Shaping a minibinder against HslV

The starting design was a 73-residue minibinder that laid two helices against HslV, the peptidase subunit of an ATP-dependent protease. All structures and binding effects described here were inferred by computation, and none was observed experimentally.

Target sequence: MTEMQQFHGTTILSVRRGEAVVMAGDGQVTFGNTVMKGNARKVRRLDPEVLVGFAGATADAFTLLERFESKLKAHPGQLAKAAVELAKEWRTDRVLRRLEAMLAVADRQQSLIITGQGDVLEPEWGIIAIGSGGPYAQAAARALLEHTDLPPRAIAERAMNIAGDICIYTNHHHLIEEL

Starting binder: NELEEFYLELKEKFLPDDDDDEEFTEKDYNEFRNIMRFFLRFQGDDDEETQQEAEEMLDRFRREVLDDDDDHQ

This is the structural model for those sequences.
């Protein structure tokens, strides 16, 4: 199998305790073995009450986010319905179906992962972790969530730092949004 | 620069391969334009100069993909 040079990055982590939820992302964009950017912003607030994070190339992310915002406007207050509509379109639209990305979305009631295979997943434990450093961030966040009383922001900060120490595609320039 | 880098990256995603039987359409252009404008909004780059630069890029792109080919011979 020929391995093409491709963009690597990002770590996206969402942590939830009830209606308290945060979305965190690092700033690193890597192409092949070269860091291309250290301050990329891969976490956004789309609606005052919706946080999003993405793992993938910037053009892929903004294409998906623009479409997701349209679905949110069409389905006010219905995060899951907007996510399902995006996943359907993502799988069939000529431009979108070629995109290789994962989208994390959260409101005060639920958190979801959206994929290009048509999946809309609500992960257990109130934790979303995607991207190259995702497994490291998830393990740390789960341990902290289960064994401390730290609020979601503090958990995410610590878990992202651990992921940045381990994952060569994750840096320590983090952006955190919270509801 | 960040706008130009995004523009070039987005063009790569939208332009069909030469072997693709599908043509670039007005609908494709409208989608491209919407994404460019969305990018500017979320980057916080809505000052007049940046918006004008983006609109010039969009106008140029539109002519490249939708204009009569006879103009370029």
């Amino acid at each position: 199998m020929t391995e093409m040079q491709q963009f690597h990055g990002t770590t996206i982590l969402s942590v939830r305790r009830g209606e308290a939820v945060v979305m965190a992302g690092d700033g690193q964009v890597t192409f092949g073995n070269t860091v291309m950017k250290g301050n990329a912003r891969k976490v956004r607030r789309l609606d005052p009450e919706v946080l999003v994070g993405f793992a993938g190339a910037t053009a892929d992310a903004f294409t998906l986010l623009e479409r997701f915002e349209s679905k949110l406007k069409a389905h006010p207050g219905q995060l899951a319905k907007a996510a399902v509509e995006l996943a359907k379109e993502w799988r069939t639209d000529r431009v979108l179906r070629r995109l290789e990305a994962m989208l994390a979305v959260a409101d005060r009631q639920q958190s979801l992962i959206i994929t290009g295979q048509g999946d809309v997943l609500e992960p257990e434990w109130g934790i979303i972790a995607i991207g190259s450093g995702g497994p490291y961030a998830q393990a740390a966040a789960r341990a902290l969530l289960e064994h401390t009383d730290l609020p979601p922001r503090a958990i995410a900060e610590r878990a992202m730092n651990i992921a940045g120490d381990i994952c060569i595609y994750t840096n320590h320039h983090h952006l955190i949004e919270e509801l | 620069n960040e706008l130009e880098e995004f523009y070039l990256e987005l063009k790569e995603k939208f332009l069909p391969d030469d072997d693709d039987d599908e043509e670039f359409t007005e609908k494709d252009y409208n989608e491209f334009r919407n994404i460019m404008r969305f990018f500017l909004r979320f980057q916080g780059d809505d000052d007049e100069e940046t918006q004008q630069e983006a609109e010039e890029m969009l106008d140029r792109f539109r002519r490249e993909v939708l204009d009569d080919d006879d103009d370029h011979q």

The binder's first helix set F6, E9 and L10 against the target's A59, while its E2 and K13 formed salt bridges with the target's K37 and D60. The second helix ran along the target helix bearing F62, E66 and E69 and reached the strand residues R44 and L46. Between the helices, an acidic binder loop approached the target's R94. Each variant was made from, and compared with, the best design up to that point, called the working design. Substitutions always refer to the binder.

The first variant was F38I, in the second helix, where the phenylalanine lay across the target's F62, L65, E66 and E69. The result was a large predicted loss. Isoleucine kept three of those partners but fell short of E69, and new contact between the binder's N34 and the target's E66 did not compensate. A short, branched side chain probably could not cover this surface as the ring did.

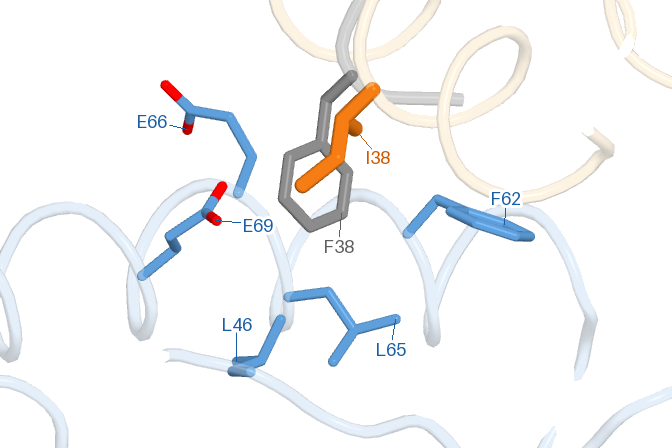
F38I beside the target's L46, F62, L65, E66 and E69, with the old side chain gray, the new one orange and target residues blue. Each close-up shows one of several predicted models, with close polar atoms joined by dashes; the description keeps to bonds found in a majority of the models.

One helical turn away, I35L changed a residue nestled against the target's F62, T63 and E66. This variant was predicted to bind much more weakly, and it could not be placed reliably on the target. Leucine and isoleucine differ only in where they branch, so the site may be sensitive to shape.

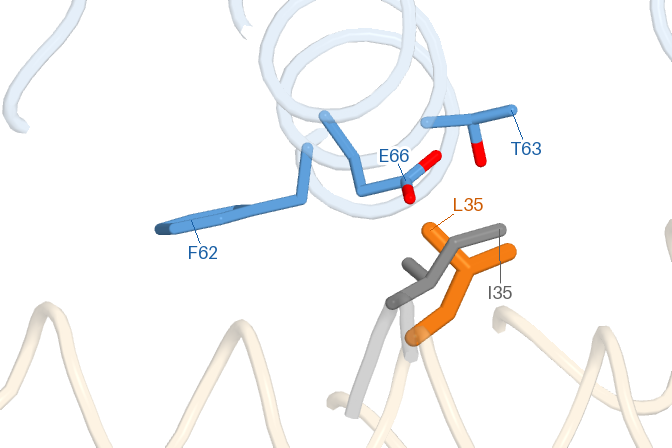
I35L with the target's F62, T63 and E66.

R41H replaced the second-helix arginine that formed a salt bridge with the target's E69. It was predicted to impair binding. Histidine, shorter and mostly uncharged, found no lasting partner. The binder's K13 gained a backbone hydrogen bond with the target's R98, but the missing charge pair apparently mattered more.

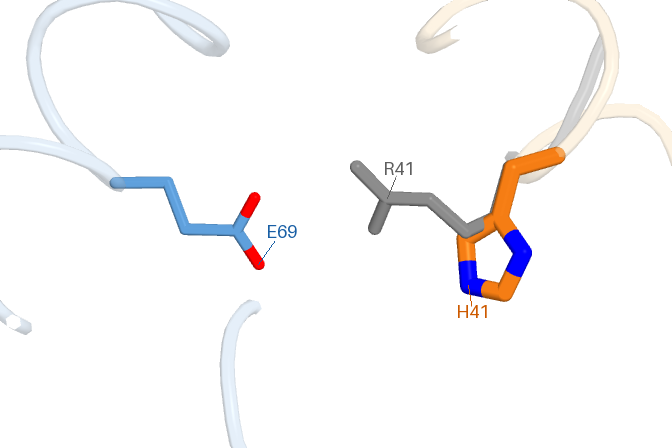
R41H with the target's E69.

F42M altered the end of the second helix, where the ring rested on the target's R44, L46 and F62. It brought a large predicted gain and became the working design. Methionine gave up L46, kept R44 and F62, and added a backbone hydrogen bond with R44. Its flexible chain may have let the helix settle better against the strand. In this design, the binder's F38 also reached L46.

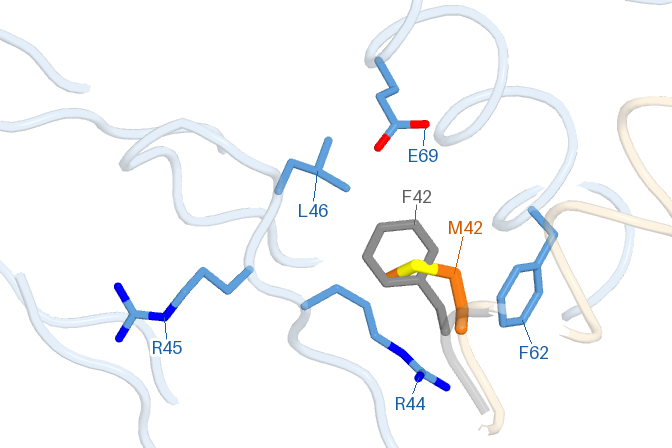
F42M among the target's R44, R45, L46, F62 and E69.

The next variant combined F39M and M42E. Both old residues touched the target's F62, and M42 also contacted R44. The pair was predicted to destabilize the complex. M39 still met F62, while E42 stayed against R44 and F62 and shifted its backbone hydrogen bond to the target's R41. The binder's E22 and Q43 lost their bonds to the target's R97 and R44, respectively. E42 also sat near the target's E69, making repulsion a plausible cause, though neither substitution was tested alone.

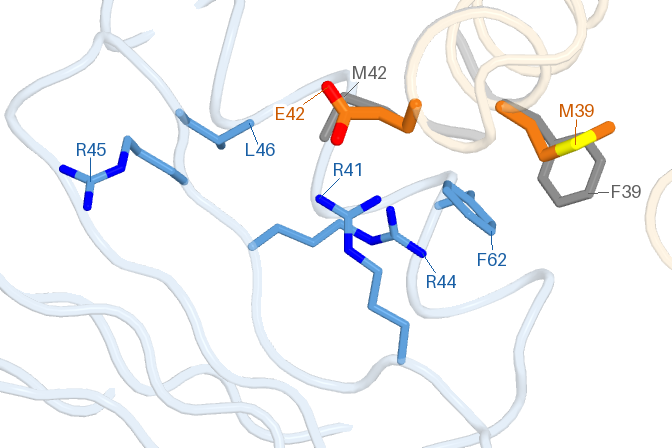
M42E and F39M with the target's R41, R44, R45, L46 and F62.

N34Q lengthened a second-helix residue that only grazed the target's E66. Predicted binding was essentially unchanged, and the working design stayed as it was. Glutamine made the same faint contact, suggesting a position at the rim of the interface.

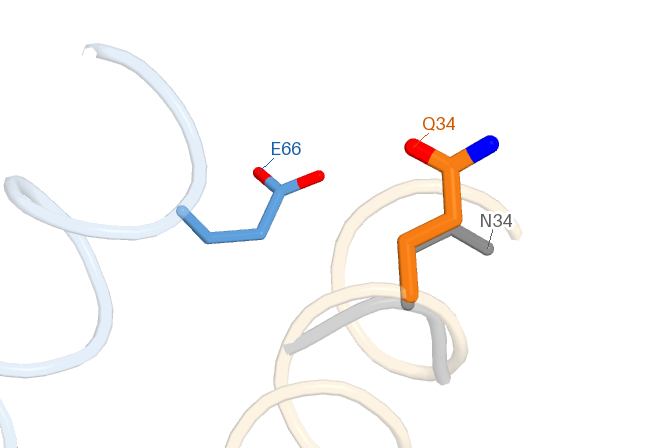
N34Q beside the target's E66.

L10W and F38Y were tried together. L10 leaned on the target's A59 from the first helix, and F38 covered L46, F62, L65, E66 and E69. The variant showed a large predicted loss. Tryptophan kept A59 and hydrogen-bonded to T63, while tyrosine hydrogen-bonded to E69 but left L46. The salt bridge from the binder's E22 to R97 also disappeared. Either larger side chain may have disturbed the fit more than its new hydrogen bond could repay.

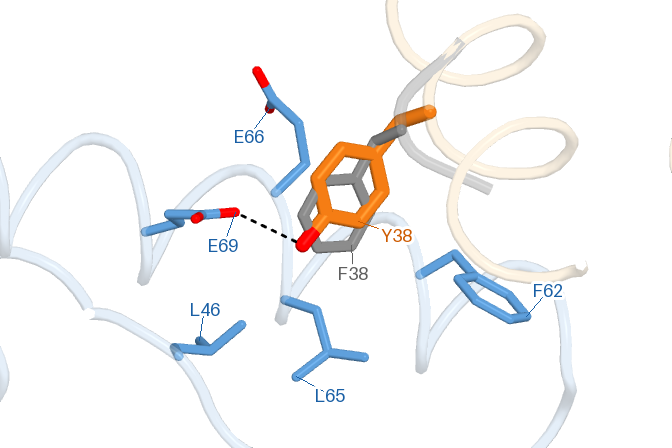
F38Y with the target's L46, F62, L65, E66 and E69.

Another pair was E9Q and D70E. E9 touched the target's A59 and hydrogen-bonded to its backbone, whereas D70, in the binder's tail, had no regular partner. The prediction hardly moved, and neither was kept. Q9 merely brushed T58 and A59, E70 stayed unengaged, and the binder's E22 lost its bridge to R97. The E9 hydrogen bond thus seemed dispensable.

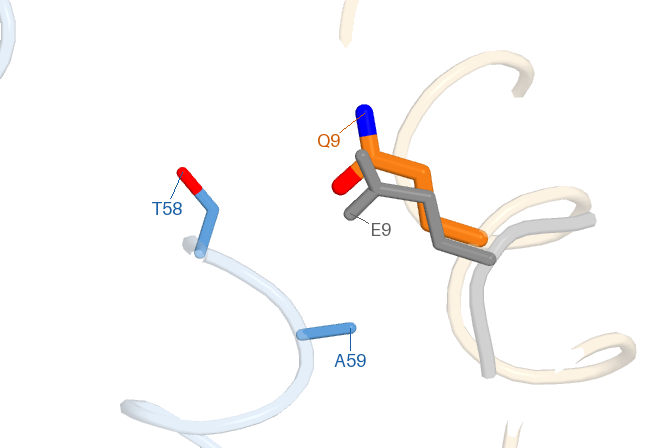
E9Q near the target's T58 and A59.

E22L and F38L changed both the loop glutamate that paired with the target's R94 and R97 and the ring spanning the patch from L46 to E69. Together they were predicted to impair binding severely. L22 still touched R94 but could form neither salt bridge, and L38 missed L46 and E69. The binder's N34 gained contact with E66, while M42 lost its backbone bond to R44. The shrunken footprint at 38 echoed F38I, although the lost charge may also have contributed.

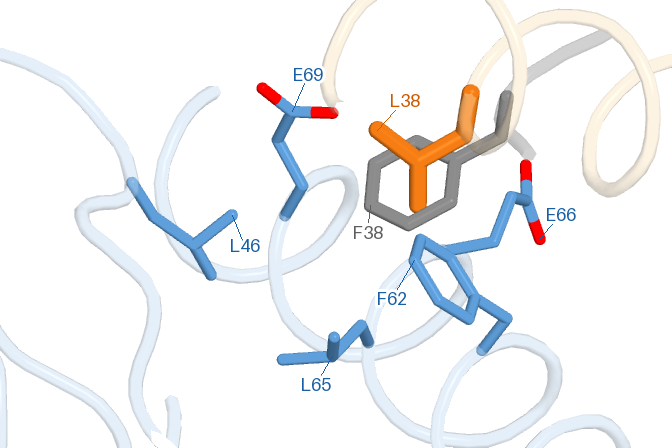
F38L with the target's L46, F62, L65, E66 and E69.

Q43E put a charge on the second-helix residue that hydrogen-bonded to the target's R44. There was no appreciable predicted gain or loss, so it was set aside. Glutamate turned the hydrogen bond into a salt bridge, perhaps only exchanging one polar contact for another of similar worth.

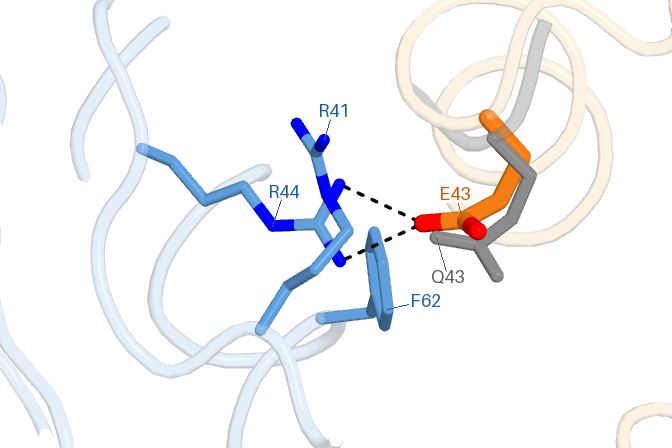
Q43E with the target's R41, R44 and F62.

F6A was then paired with F38L. The first-helix F6 sat on the target's T58, A59 and F62, while F38 met F62 and its neighbors from the second helix. Much weaker binding was predicted, with no trustworthy placement of the binder. Removing two rings around F62 probably stripped away too much hydrophobic contact, but the share due to F6A could not be separated.

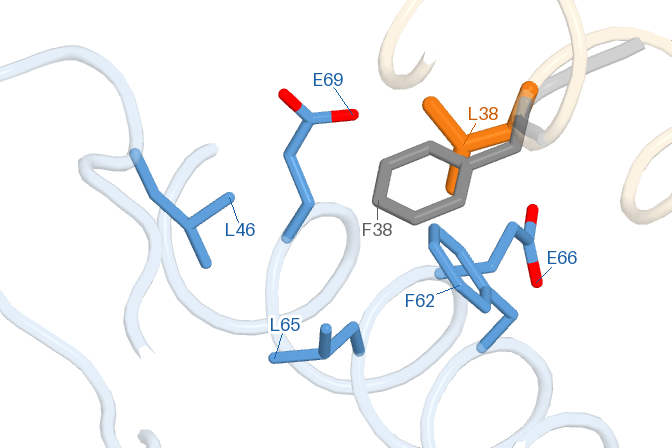
F38L with the target's L46, F62, L65, E66 and E69, the variant overlaid on the earlier design's pose.

The next variant joined E31M with Q43E. In the second helix, E31 formed a salt bridge with the target's R67 but lay near its negative D93, and Q43 hydrogen-bonded to R44. This combination was predicted to bind more tightly and became the working design. M31 rested against R67, while E43 paired with R44 and touched F62. Elsewhere, the binder's E22 lost its bridge to R94 and its D28 came near D93. Since Q43E alone had been neutral, E31M probably supplied the gain, perhaps by trading an awkwardly placed charge for nonpolar contact with the arginine's stem.

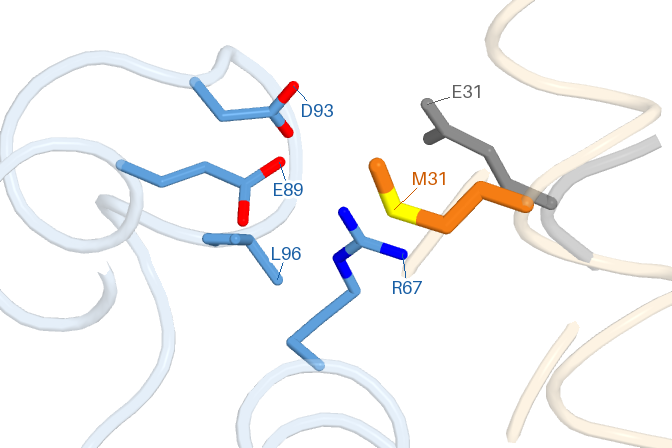
E31M among the target's R67, E89, D93 and L96.

L10F and R41N came next. L10 now only skimmed the target's A59 and T63, and the binder's R41 paired with E69 while lying near the positive K73. The outcome was a large predicted loss, and the binder's position became uncertain. Asparagine could not preserve the salt bridge, consistent with R41H, and a ring at 10 may have added crowding.

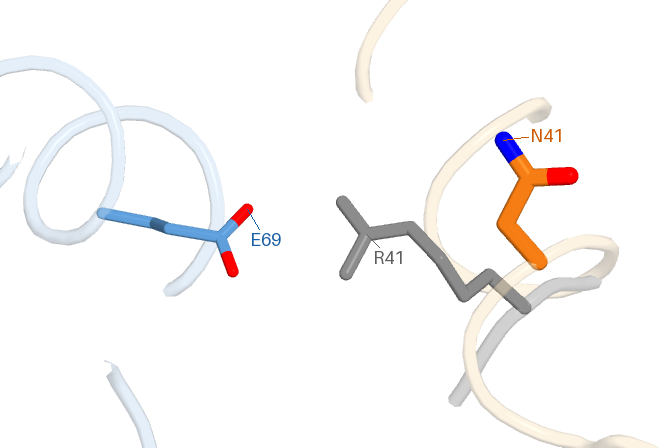
R41N with the target's E69, the variant overlaid on the earlier design's pose.

N34R put a long, positive side chain where asparagine had lightly touched the target's E66. Predicted binding stayed about level, and the substitution was not retained. Arginine lay against E66, formed a salt bridge with it and hydrogen-bonded to S70, but also approached the positive R67. These effects may have canceled out.

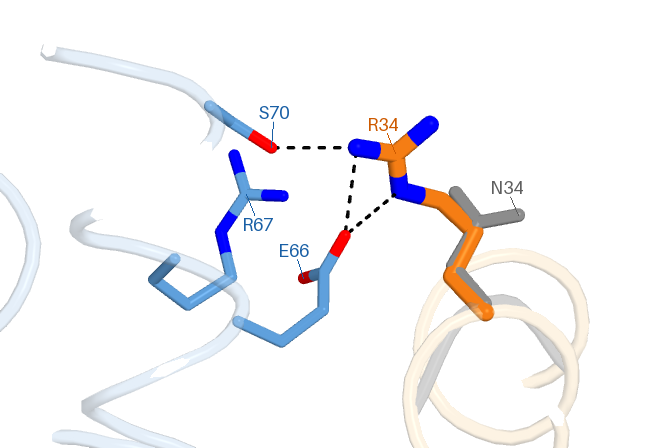
N34R with the target's E66, R67 and S70.

E22D shortened the loop residue that touched the target's R94 and paired with R97. It made little difference to the prediction and was not adopted. Aspartate preserved both contacts, so the loop seemed able to accommodate either length of acid.

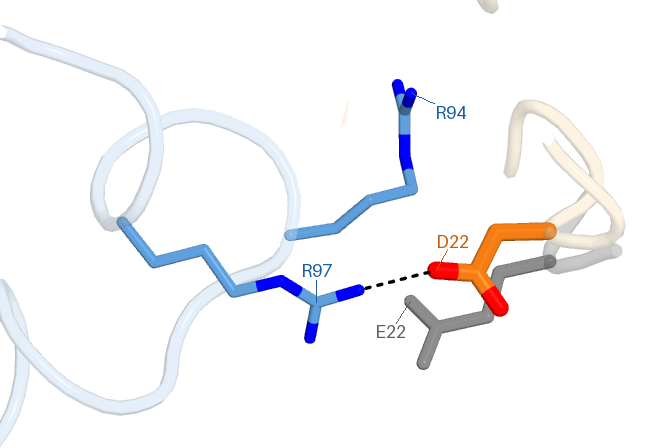
E22D with the target's R94 and R97.

F39Y added a hydroxyl to a second-helix ring lying against the target's F62. The variant was predicted to bind about as well, leaving the working design unchanged. Tyrosine kept the contact, and its hydroxyl found no new target partner.

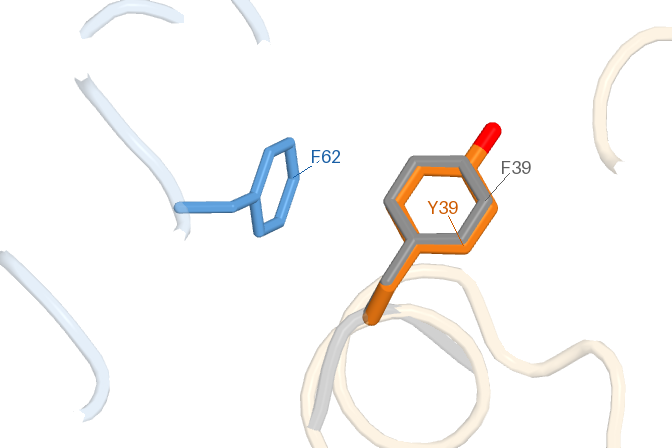
F39Y beside the target's F62.

D20A and D28V replaced two aspartates, in the loop and second helix respectively, that each formed a salt bridge with the target's R94. D28 also lay near the target's D93. The pair was predicted to destabilize the complex greatly. A20 lost touch with the target, and V28 only brushed V95. The binder's F14 and E22 lost links to R94 and R97, though its F24 gained contact with R94 and V95, and its L10 with A59. Losing both charges around R94 probably outweighed any relief of repulsion.

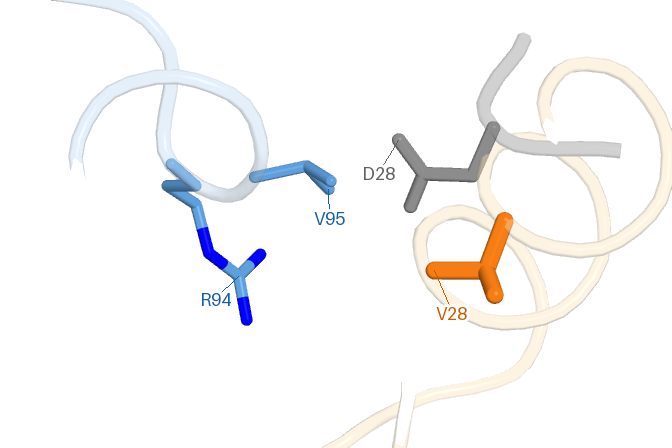
D28V near the target's R94 and V95.

F14Y and F39A changed a ring in each helix. F14 touched the target's V95 and made a backbone hydrogen bond with R94, while F39 met F62. A large predicted loss followed. Y14 and A39 kept those partners, but the binder's D17 and D20 lost salt bridges to R98 and R94, even as E22 regained one with R94 and D28 moved away from D93. Alanine may have left a gap beside F62, or the hydroxyl may have shifted the loop; the contacts did not settle which.

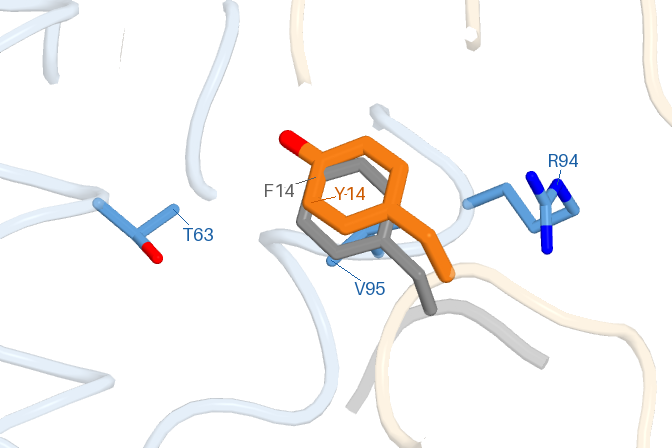
F14Y with the target's T63, R94 and V95.

The best design overall carried E31M, F42M and Q43E. It showed a large predicted gain over the start, with a confidently modelled interface.

Final binder: NELEEFYLELKEKFLPDDDDDEEFTEKDYNMFRNIMRFFLRMEGDDDEETQQEAEEMLDRFRREVLDDDDDHQ

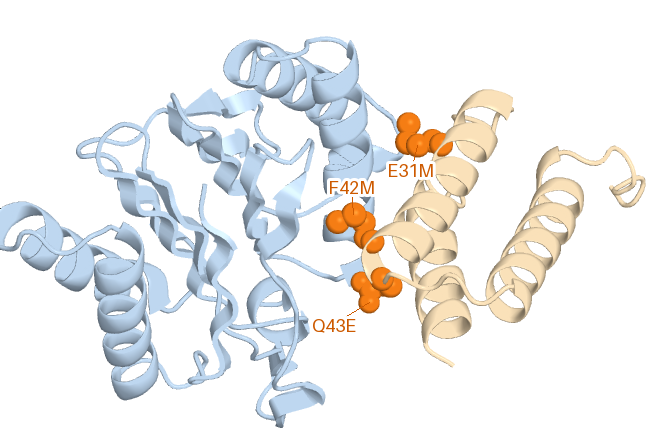
The final complex, with the target pale blue, the binder pale orange and side chains that differ from the start as orange spheres.

Against HslV, the predictions favor a closely fitted hydrophobic face around the target's F62. On the binder, that means phenylalanine at 38, isoleucine at 35, flexible methionine at 42 and an aromatic ring, phenylalanine or tyrosine, at 39. Methionine also appears to suit position 31, against the target's R67. F6, L10 and F14 are worth keeping, although they were only changed alongside other residues.

Around this face, the predictions favor arginine at binder position 41 for the target's E69, and acids at 20, 22 and 28 for its R94 and R97, with the evidence for those acids coming from paired substitutions. Binder positions 9, 34 and 43 tolerated the polar alternatives tried. They weigh against smaller side chains at 38, shorter neutral ones at 41 and, less certainly, rings at 10 or an acid at 42. Extra hydrogen bonds and salt bridges did not by themselves bring a predicted gain, so they should not be bought at the expense of the hydrophobic fit.